Client: The target is a winged helix-turn-helix transcriptional regulator from Streptomyces.

Target sequence: MNRVPSSLREAQAELFQALGHPVRVRVLEVLQDGPIPVQELLAALELEIESSELARQLAMLLGCGVVTVNRRGTAAVYEGAGEDVAELLAVARRISSVRLSGLSEPLEPVRGPGRGAEPEPAP

Starting minibinder: MTRREAYRRALADFLGDMAVYKAQGGPPPPVPSPENLRILLEGAAEYGDEYLFETLREFLRLQ

Predicted starting complex, target first:
């Protein structure tokens, strides 16, 4: 860490700040499947993102220690730092999914067709 | 391949090489080829890539 946290809570806060960006979350999700060279990572993200922006996001993840990078052959290869971050993200995803599916209005016991509770589950 | 795609590839390789150096502290990253340097500089100016300019500055200090 470039700043030494003065407490466990500060270290936890820094971790959550590092995870608090959609691109960084997506990077960590892709890295759960193992080390990946940067050229393949860029394609695997399936995001409209510039290489410079990806590099900036990766630098933030590197700085807080949730990813590592090594040279293998001619490529820079990124890797997630461990299973604990993956488990944290899985819980965060579950919480967020419940919030999104039910947050805007309570789910009714019976979903009447006229309510359009699906408001376009398609696009 | 488009000029923008060539830029994206050259940029990813250069920034990846810098990232490895910064993480591991080994020898400085390789100097990009003159062709890749031209691609990077022209793209940086055209696309306004401040992160590349900052990273190039760091790279030159290693030389």
């Amino acid at each position: 860490m470039n700043r030494v946290p003065s407490s466990l809570r500060e270290a936890q806060a820094e971790l959550f700040q590092a995870l608090g960006h959609p691109v960084r979350v997506r990077v960590l999700e892709v890295l759960q499947d193992g080390p990946i060279p940067v050229q393949e990572l860029l394609a695997a993200l399936e995001l409209e993102i510039e290489s410079s922006e990806l590099a900036r996001q990766l630098a933030m993840l590197l700085g807080c220690g949730v990813v590592t990078v090594n040279r293998r052959g001619t490529a820079a290869v990124y890797e997630g730092a461990g299973e604990d971050v993956a488990e944290l993200l899985a819980v965060a995803r579950r919480i967020s999914s419940v919030r999104l599916s039910g947050l805007s209005e309570p789910l009714e016991p019976v979903r009447g067709p006229g309510r359009g509770a699906e408001p376009e589950p398609a696009p | 391949m488009t000029r923008r795609e060539a830029y994206r590839r050259a940029l990813a390789d250069f920034l990846g090489d810098m990232a490895v150096y910064k993480a591991q502290g080994g020898p400085p990253p390789p100097v990009p080829s003159p062709e890749n340097l031209r691609i990077l500089l022209e793209g940086a100016a055209e696309y306004g890539d401040e992160y590349l300019f900052e990273t190039l500055r760091e790279f030159l200090r290693l030389q």

Consultant: The structures and binding effects here are model predictions, so experiments might show something different.

Client: The first mutant is Ala12Leu, in binder helix 1, where alanine only grazes target Val38, Gln39 and Ser51. Would it help or hurt the interaction?

Consultant: It is predicted to help. Leucine packs against all three and target Leu42, which binder Arg8 now meets too. The larger hydrophobic side chain probably fills space that alanine leaves empty. This mutant becomes the parent.

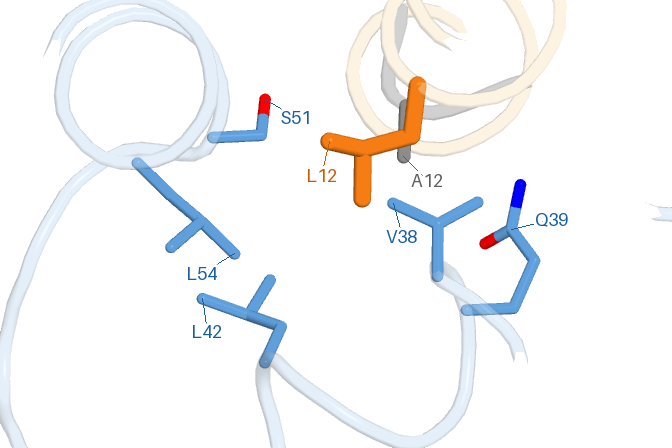
Ala12Leu, with the old side chain gray, the new one orange, and target Val38, Gln39, Leu42, Ser51 and Leu54 blue. Here and below, any dashes link polar atoms that lie close in one sampled model; the text goes by what most predictions agree on, which may be fewer bonds.

Client: Binder Asp13 in helix 1 and Asp49 in a loop hydrogen-bond to target Gln39 and Ser52, respectively. Is the Asp13Glu, Asp49Glu mutant going to bind worse?

Consultant: Yes, worse, by prediction. Both hydrogen bonds disappear, perhaps because the longer side chains overshoot their partners. This pair alone cannot apportion the blame.

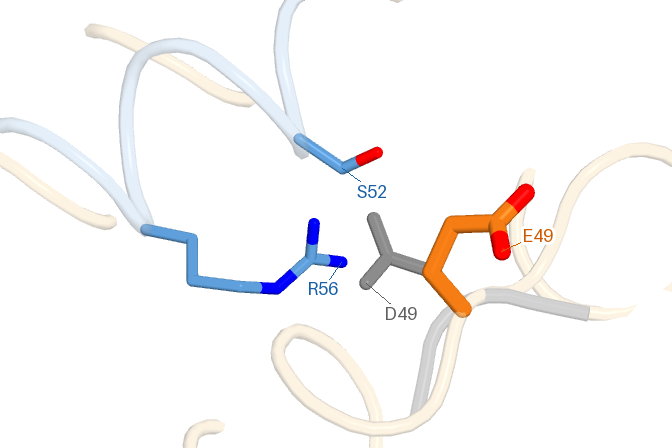
Asp49Glu beside target Ser52 and Arg56.

Client: For Asp49Glu alone, changing that same partner of target Ser52, which way does binding move?

Consultant: Downward: predicted binding deteriorates. Glutamate keeps the hydrogen bond here but comes close to target Glu50, so repulsion between like charges may contribute.

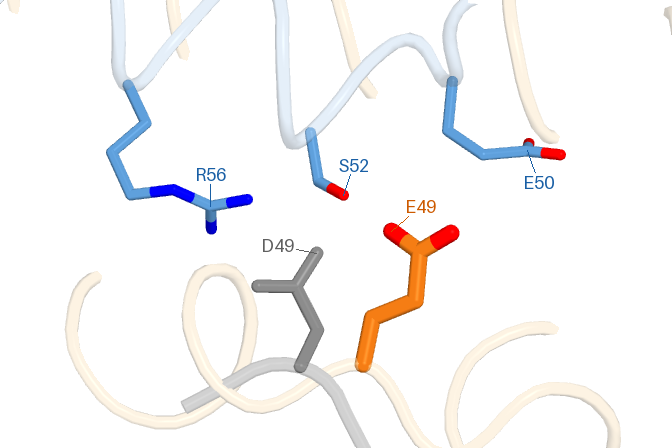
Asp49Glu with target Glu50, Ser52 and Arg56.

Client: Binder Leu12 rests against target Val38, Gln39, Leu42 and Ser51. Would Leu12Ser, with Asp49Thr at the bond to target Ser52, compromise the hold?

Consultant: Yes, severely, according to the model. It finds no reliable bound arrangement, so new contacts cannot be read. Losing leucine's hydrophobic bulk is a plausible cause, but neither substitution is isolated.

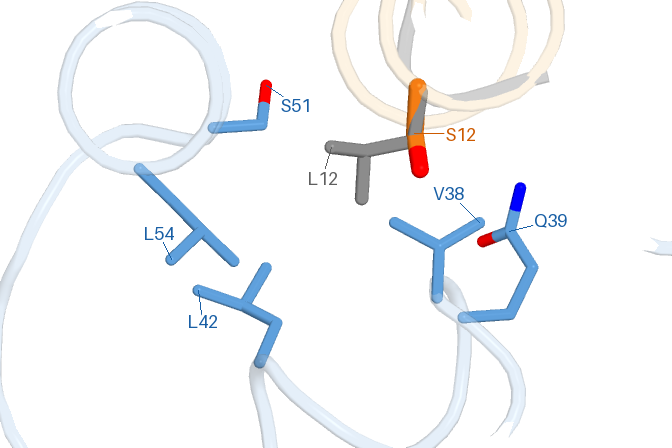
Leu12Ser laid onto the parent's pose, with target Val38, Gln39, Leu42 and Ser51.

Client: Binder Arg8, in helix 1, leans on target Leu42. Should I expect Arg8Tyr to leave binding intact, or change it?

Consultant: Expect a large change for the worse. The mutant cannot be placed with confidence. A rigid ring may not fit where flexible arginine does, but that is conjecture.

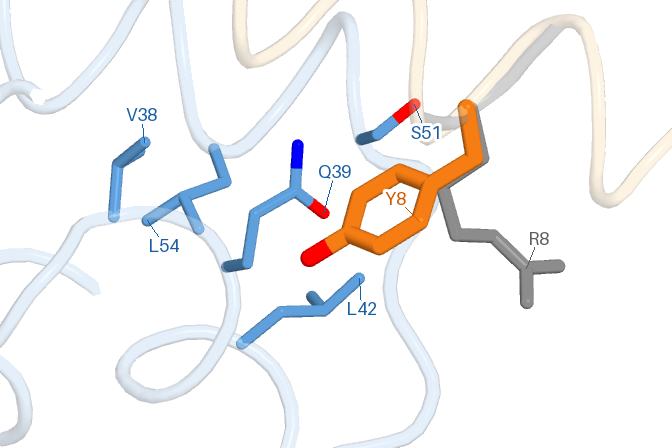
Arg8Tyr laid onto the parent's pose, near target Val38, Leu42 and Ser51.

Client: Binder Leu52, in helix 3, has no consistent target contact. True or false: Leu52Ala would boost affinity.

Consultant: True, predicted affinity rises greatly. Alanine merely brushes target Ser52, but contacts shift elsewhere. Binder Arg8 trades target Leu42 for a salt bridge with Glu50 and a backbone hydrogen bond with Ser51. Binder Asp13 packs against target Gln39, while binder Leu11 leaves target Ser52. Removing bulk may let the binder settle better. This is the new parent.

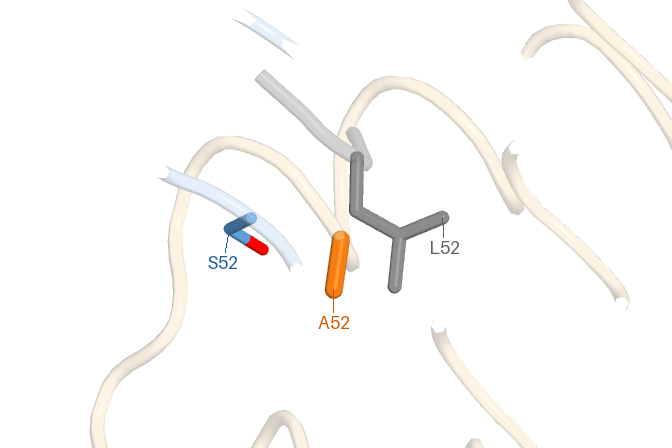
Binder Leu52Ala beside target Ser52.

Client: Binder Gln24, in helix 1, hydrogen-bonds to target Asn70, while binder Thr55, in helix 3, makes no lasting contact. Would Gln24Asn with Thr55Asn help or hurt?

Consultant: Help, the model says. Asn24 keeps that bond and adds one to the backbone of target Val69; Asn55 still has no steady partner. The extra bond could explain the gain, though the substitutions are not separated. Both pass into the parent.

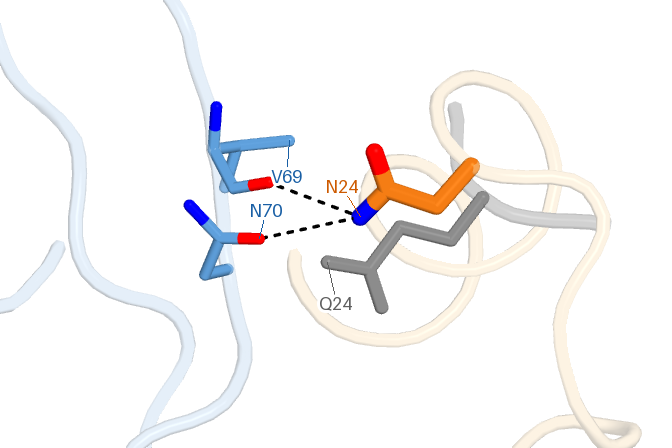
Gln24Asn with target Val69 and Asn70.

Client: Leu12Ala restores alanine where leucine meets target Val38, Gln39, Leu42 and Ser51. Is this mutant going to bind worse?

Consultant: Yes, modelled binding is worse. Alanine hardly reaches those four, and binder Arg8 and Asn24 lose their bonds to target Glu50 and Asn70. Leucine's packing apparently still matters.

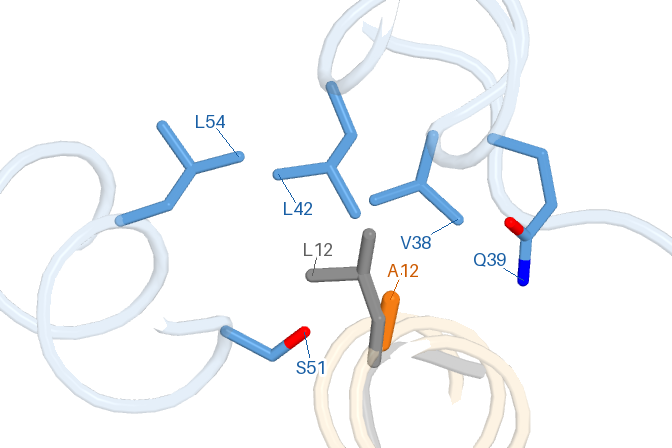
Leu12Ala facing target Val38, Gln39, Leu42 and Ser51.

Client: In helix 1, binder Arg9 makes a backbone hydrogen bond with target Gln39, and binder Asp17 a salt bridge with target Arg71. Which way does Arg9His plus Asp17Leu move binding?

Consultant: Neither way, in the prediction. Histidine keeps the backbone bond and packs against Gln39, while leucine lies against target Arg71 and Thr74. That packing may offset losing both the salt bridge and binder Asn24's bond to target Asn70. The parent stays.

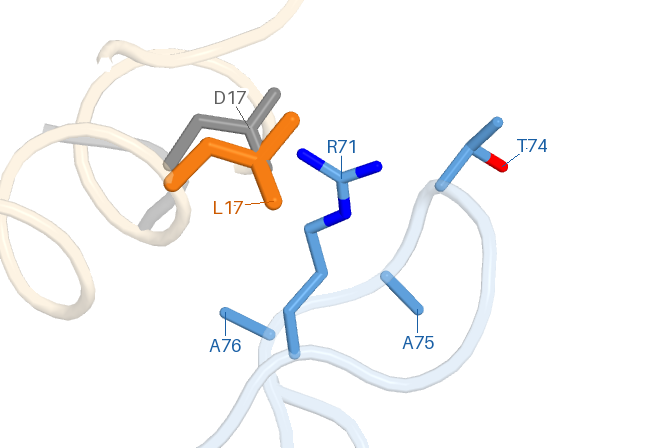
Asp17Leu with target Arg71, Thr74, Ala75 and Ala76.

Client: Would Asp17Gln alone, removing the charge that pairs with target Arg71, compromise the hold?

Consultant: Unlikely; the predicted hold stays about the same. Glutamine packs against Arg71 and hydrogen-bonds to it and to target Thr74's backbone, while binder Pro30 loses contact with Arg71. Neutral contacts seem able to replace the salt bridge, but the substitution is not kept.

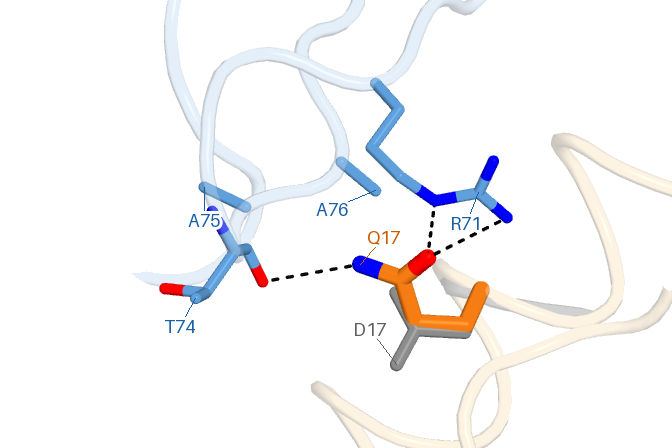
Asp17Gln near target Arg71 and Thr74.

Client: Binder Tyr51, in helix 3, lies across target Ser52, Ala55 and Arg56. Should I expect Tyr51Val, with Arg9Asp at the backbone bond to target Gln39, to leave binding intact or change it?

Consultant: Expect a change for the worse. Asp9 keeps the backbone bond, but valine reaches only Ser52, and binder Arg8 swaps its salt bridge for contact with target Leu42. Lost ring packing may be responsible, although the charge reversal could also matter.

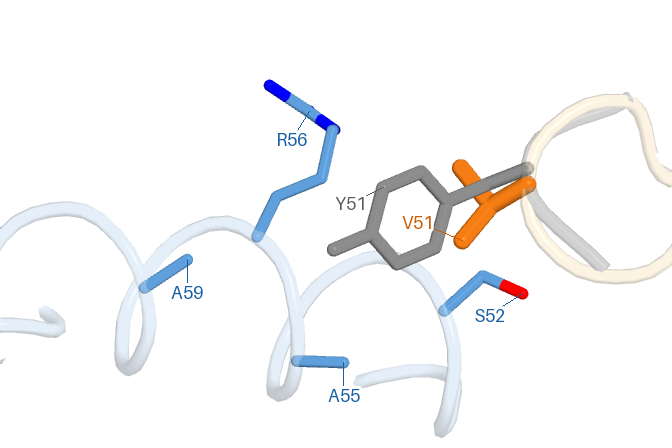
Tyr51Val with target Ser52, Ala55, Arg56 and Ala59.

Client: Binder Gly16, in helix 1, skims target Ala76 and Tyr78. True or false: Gly16Val would boost affinity.

Consultant: False; computed affinity goes down. Valine packs against target Val38 and Tyr78, but binder Leu12 loses target Gln39, and binder Val20 loses target Asn70 and Arg71. Despite some new contacts elsewhere, the added bulk probably shifts the helix out of its seat.

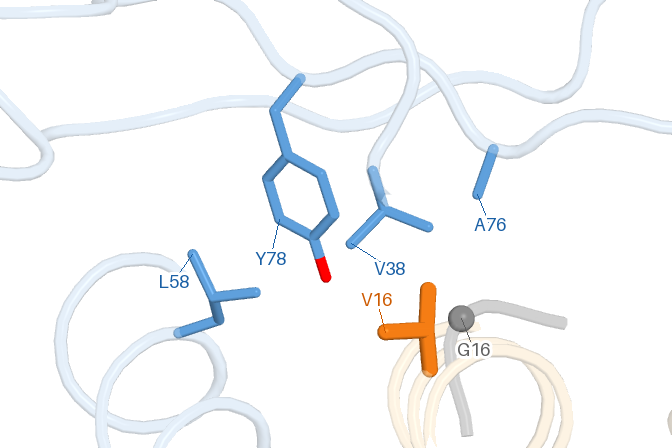
Gly16Val among target Val38, Leu58, Ala76 and Tyr78.

Client: Binder Ala19, in helix 1, lightly touches target Leu62, Val69 and Tyr78. Would Ala19Tyr help or hurt, together with Arg9Glu at the backbone bond to target Gln39?

Consultant: The pair is predicted to hurt badly, and no trustworthy complex emerges. Tyrosine may be too large for the space, though an effect of the glutamate cannot be excluded.

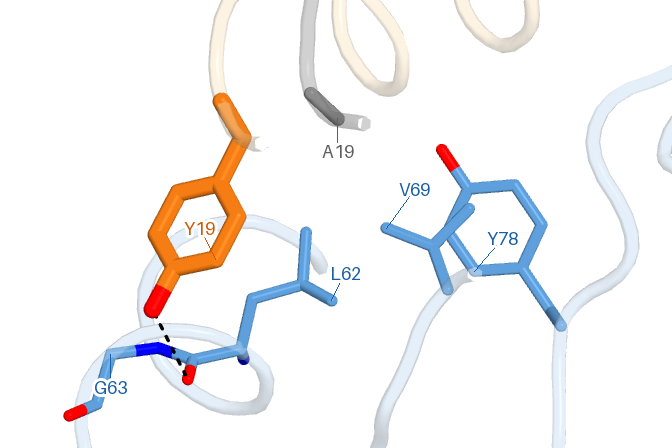
Ala19Tyr laid onto the parent's pose, with target Leu62, Gly63, Val69 and Tyr78.

Client: In helix 1, binder Leu15 sits on target Ala55, and binder Ala23 just reaches target Val69. In which direction does Leu15Thr with Ala23Met take binding?

Consultant: Downward, by prediction. Threonine still meets Ala55, and methionine packs against target Leu62 and Val69. Target Ser52 gains binder Leu11 but loses binder Tyr51. These contacts do not clearly explain the decline.

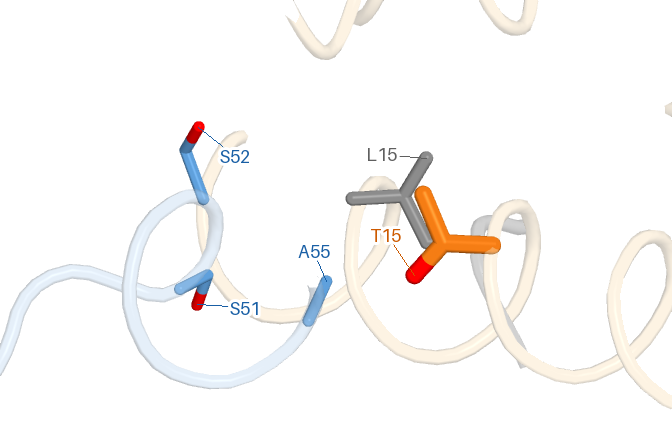
Leu15Thr beside target Ser51, Ser52 and Ala55.

Client: Would Leu12Phe, replacing the leucine nestled against target Val38, Gln39, Leu42 and Ser51, compromise the hold?

Consultant: Yes, the modelled hold is far weaker. The ring extends to target Leu54 and Leu58 but loses Gln39, and binder Arg8's salt bridge with target Glu50 breaks. Phenylalanine seems to overfill a site that alanine underfills.

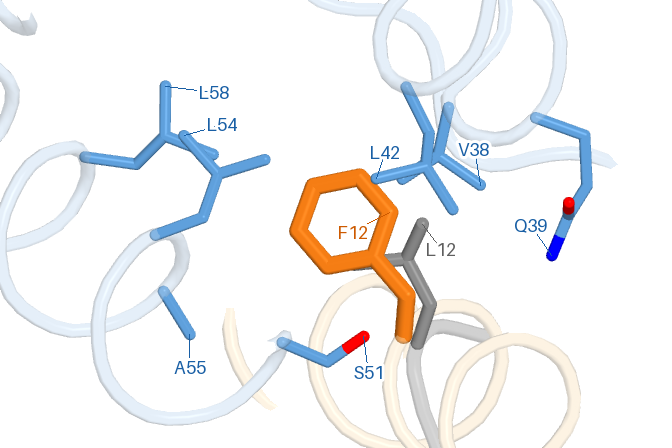
Leu12Phe among target Val38, Gln39, Leu42, Ser51, Leu54 and Leu58.

Client: Binder Leu11, in helix 1, contacts target Ser51, and binder Tyr51 covers target Ser52, Ala55 and Arg56. Should Leu11Gln with Tyr51Phe leave binding intact, or change it?

Consultant: Predicted binding changes greatly for the worse. Phenylalanine keeps all three contacts, while glutamine leaves Ser51 and only grazes Ser52, which binder Leu15 now meets. The cost could come from losing leucine's hydrophobic surface, tyrosine's hydroxyl, or both.

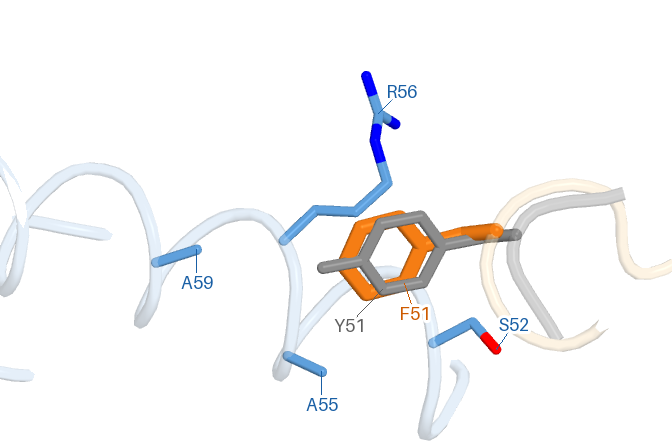
Tyr51Phe with target Ser52, Ala55, Arg56 and Ala59.

Client: True or false: Arg9Thr, at the backbone hydrogen bond to target Gln39, would boost affinity.

Consultant: False; predicted affinity stays level. Threonine keeps the bond, which presumably does not need arginine's side chain. The parent is unchanged.

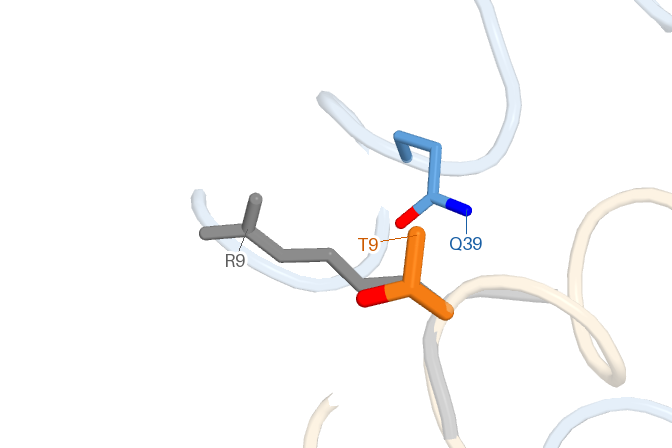
Arg9Thr beside target Gln39.

Client: Which design is best overall?

Consultant: The one carrying Ala12Leu, Gln24Asn, Leu52Ala and Thr55Asn. It has a confidently modelled interface and is predicted to bind far better than the start.

Its sequence: MTRREAYRRALLDFLGDMAVYKANGGPPPPVPSPENLRILLEGAAEYGDEYAFENLREFLRLQ

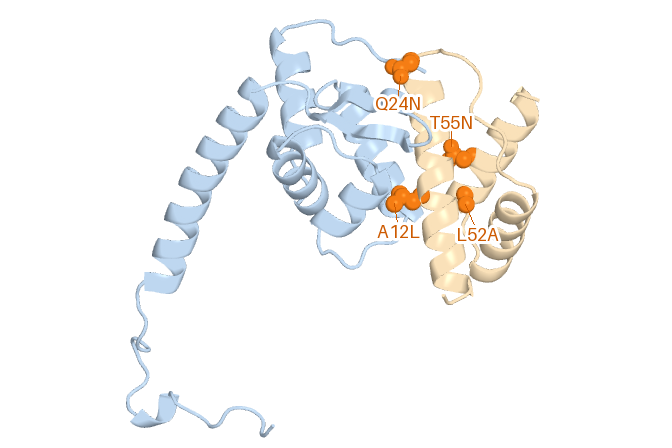
The final complex, with the target pale blue, the binder pale orange, and side chains that differ from the start as orange spheres.

Client: What does this target want from a binder?

Consultant: The predictions favor a closely fitted helix 1, with a medium hydrophobic side chain, Leu12, against target Val38, Gln39, Leu42 and Ser51, supported by binder Leu11, Leu15 and Val20. Binder Arg4 and Arg8 pair with target Glu50. The binder's short polar Asp13, Asn24 and loop residue Asp49 hydrogen-bond to target Gln39, Asn70 and Ser52, respectively. In helix 3, the favored combination is aromatic Tyr51 beside small Ala52.

Binder positions 9 and 17 tolerate some variety. The predictions argue against alanine or phenylalanine at 12, tyrosine at 8, valine at 16 and glutamate at 49. Less certainly, because the substitutions come in pairs, they also disfavor bulk at 19, polar side chains at 11 and 15, and losing the ring at 51.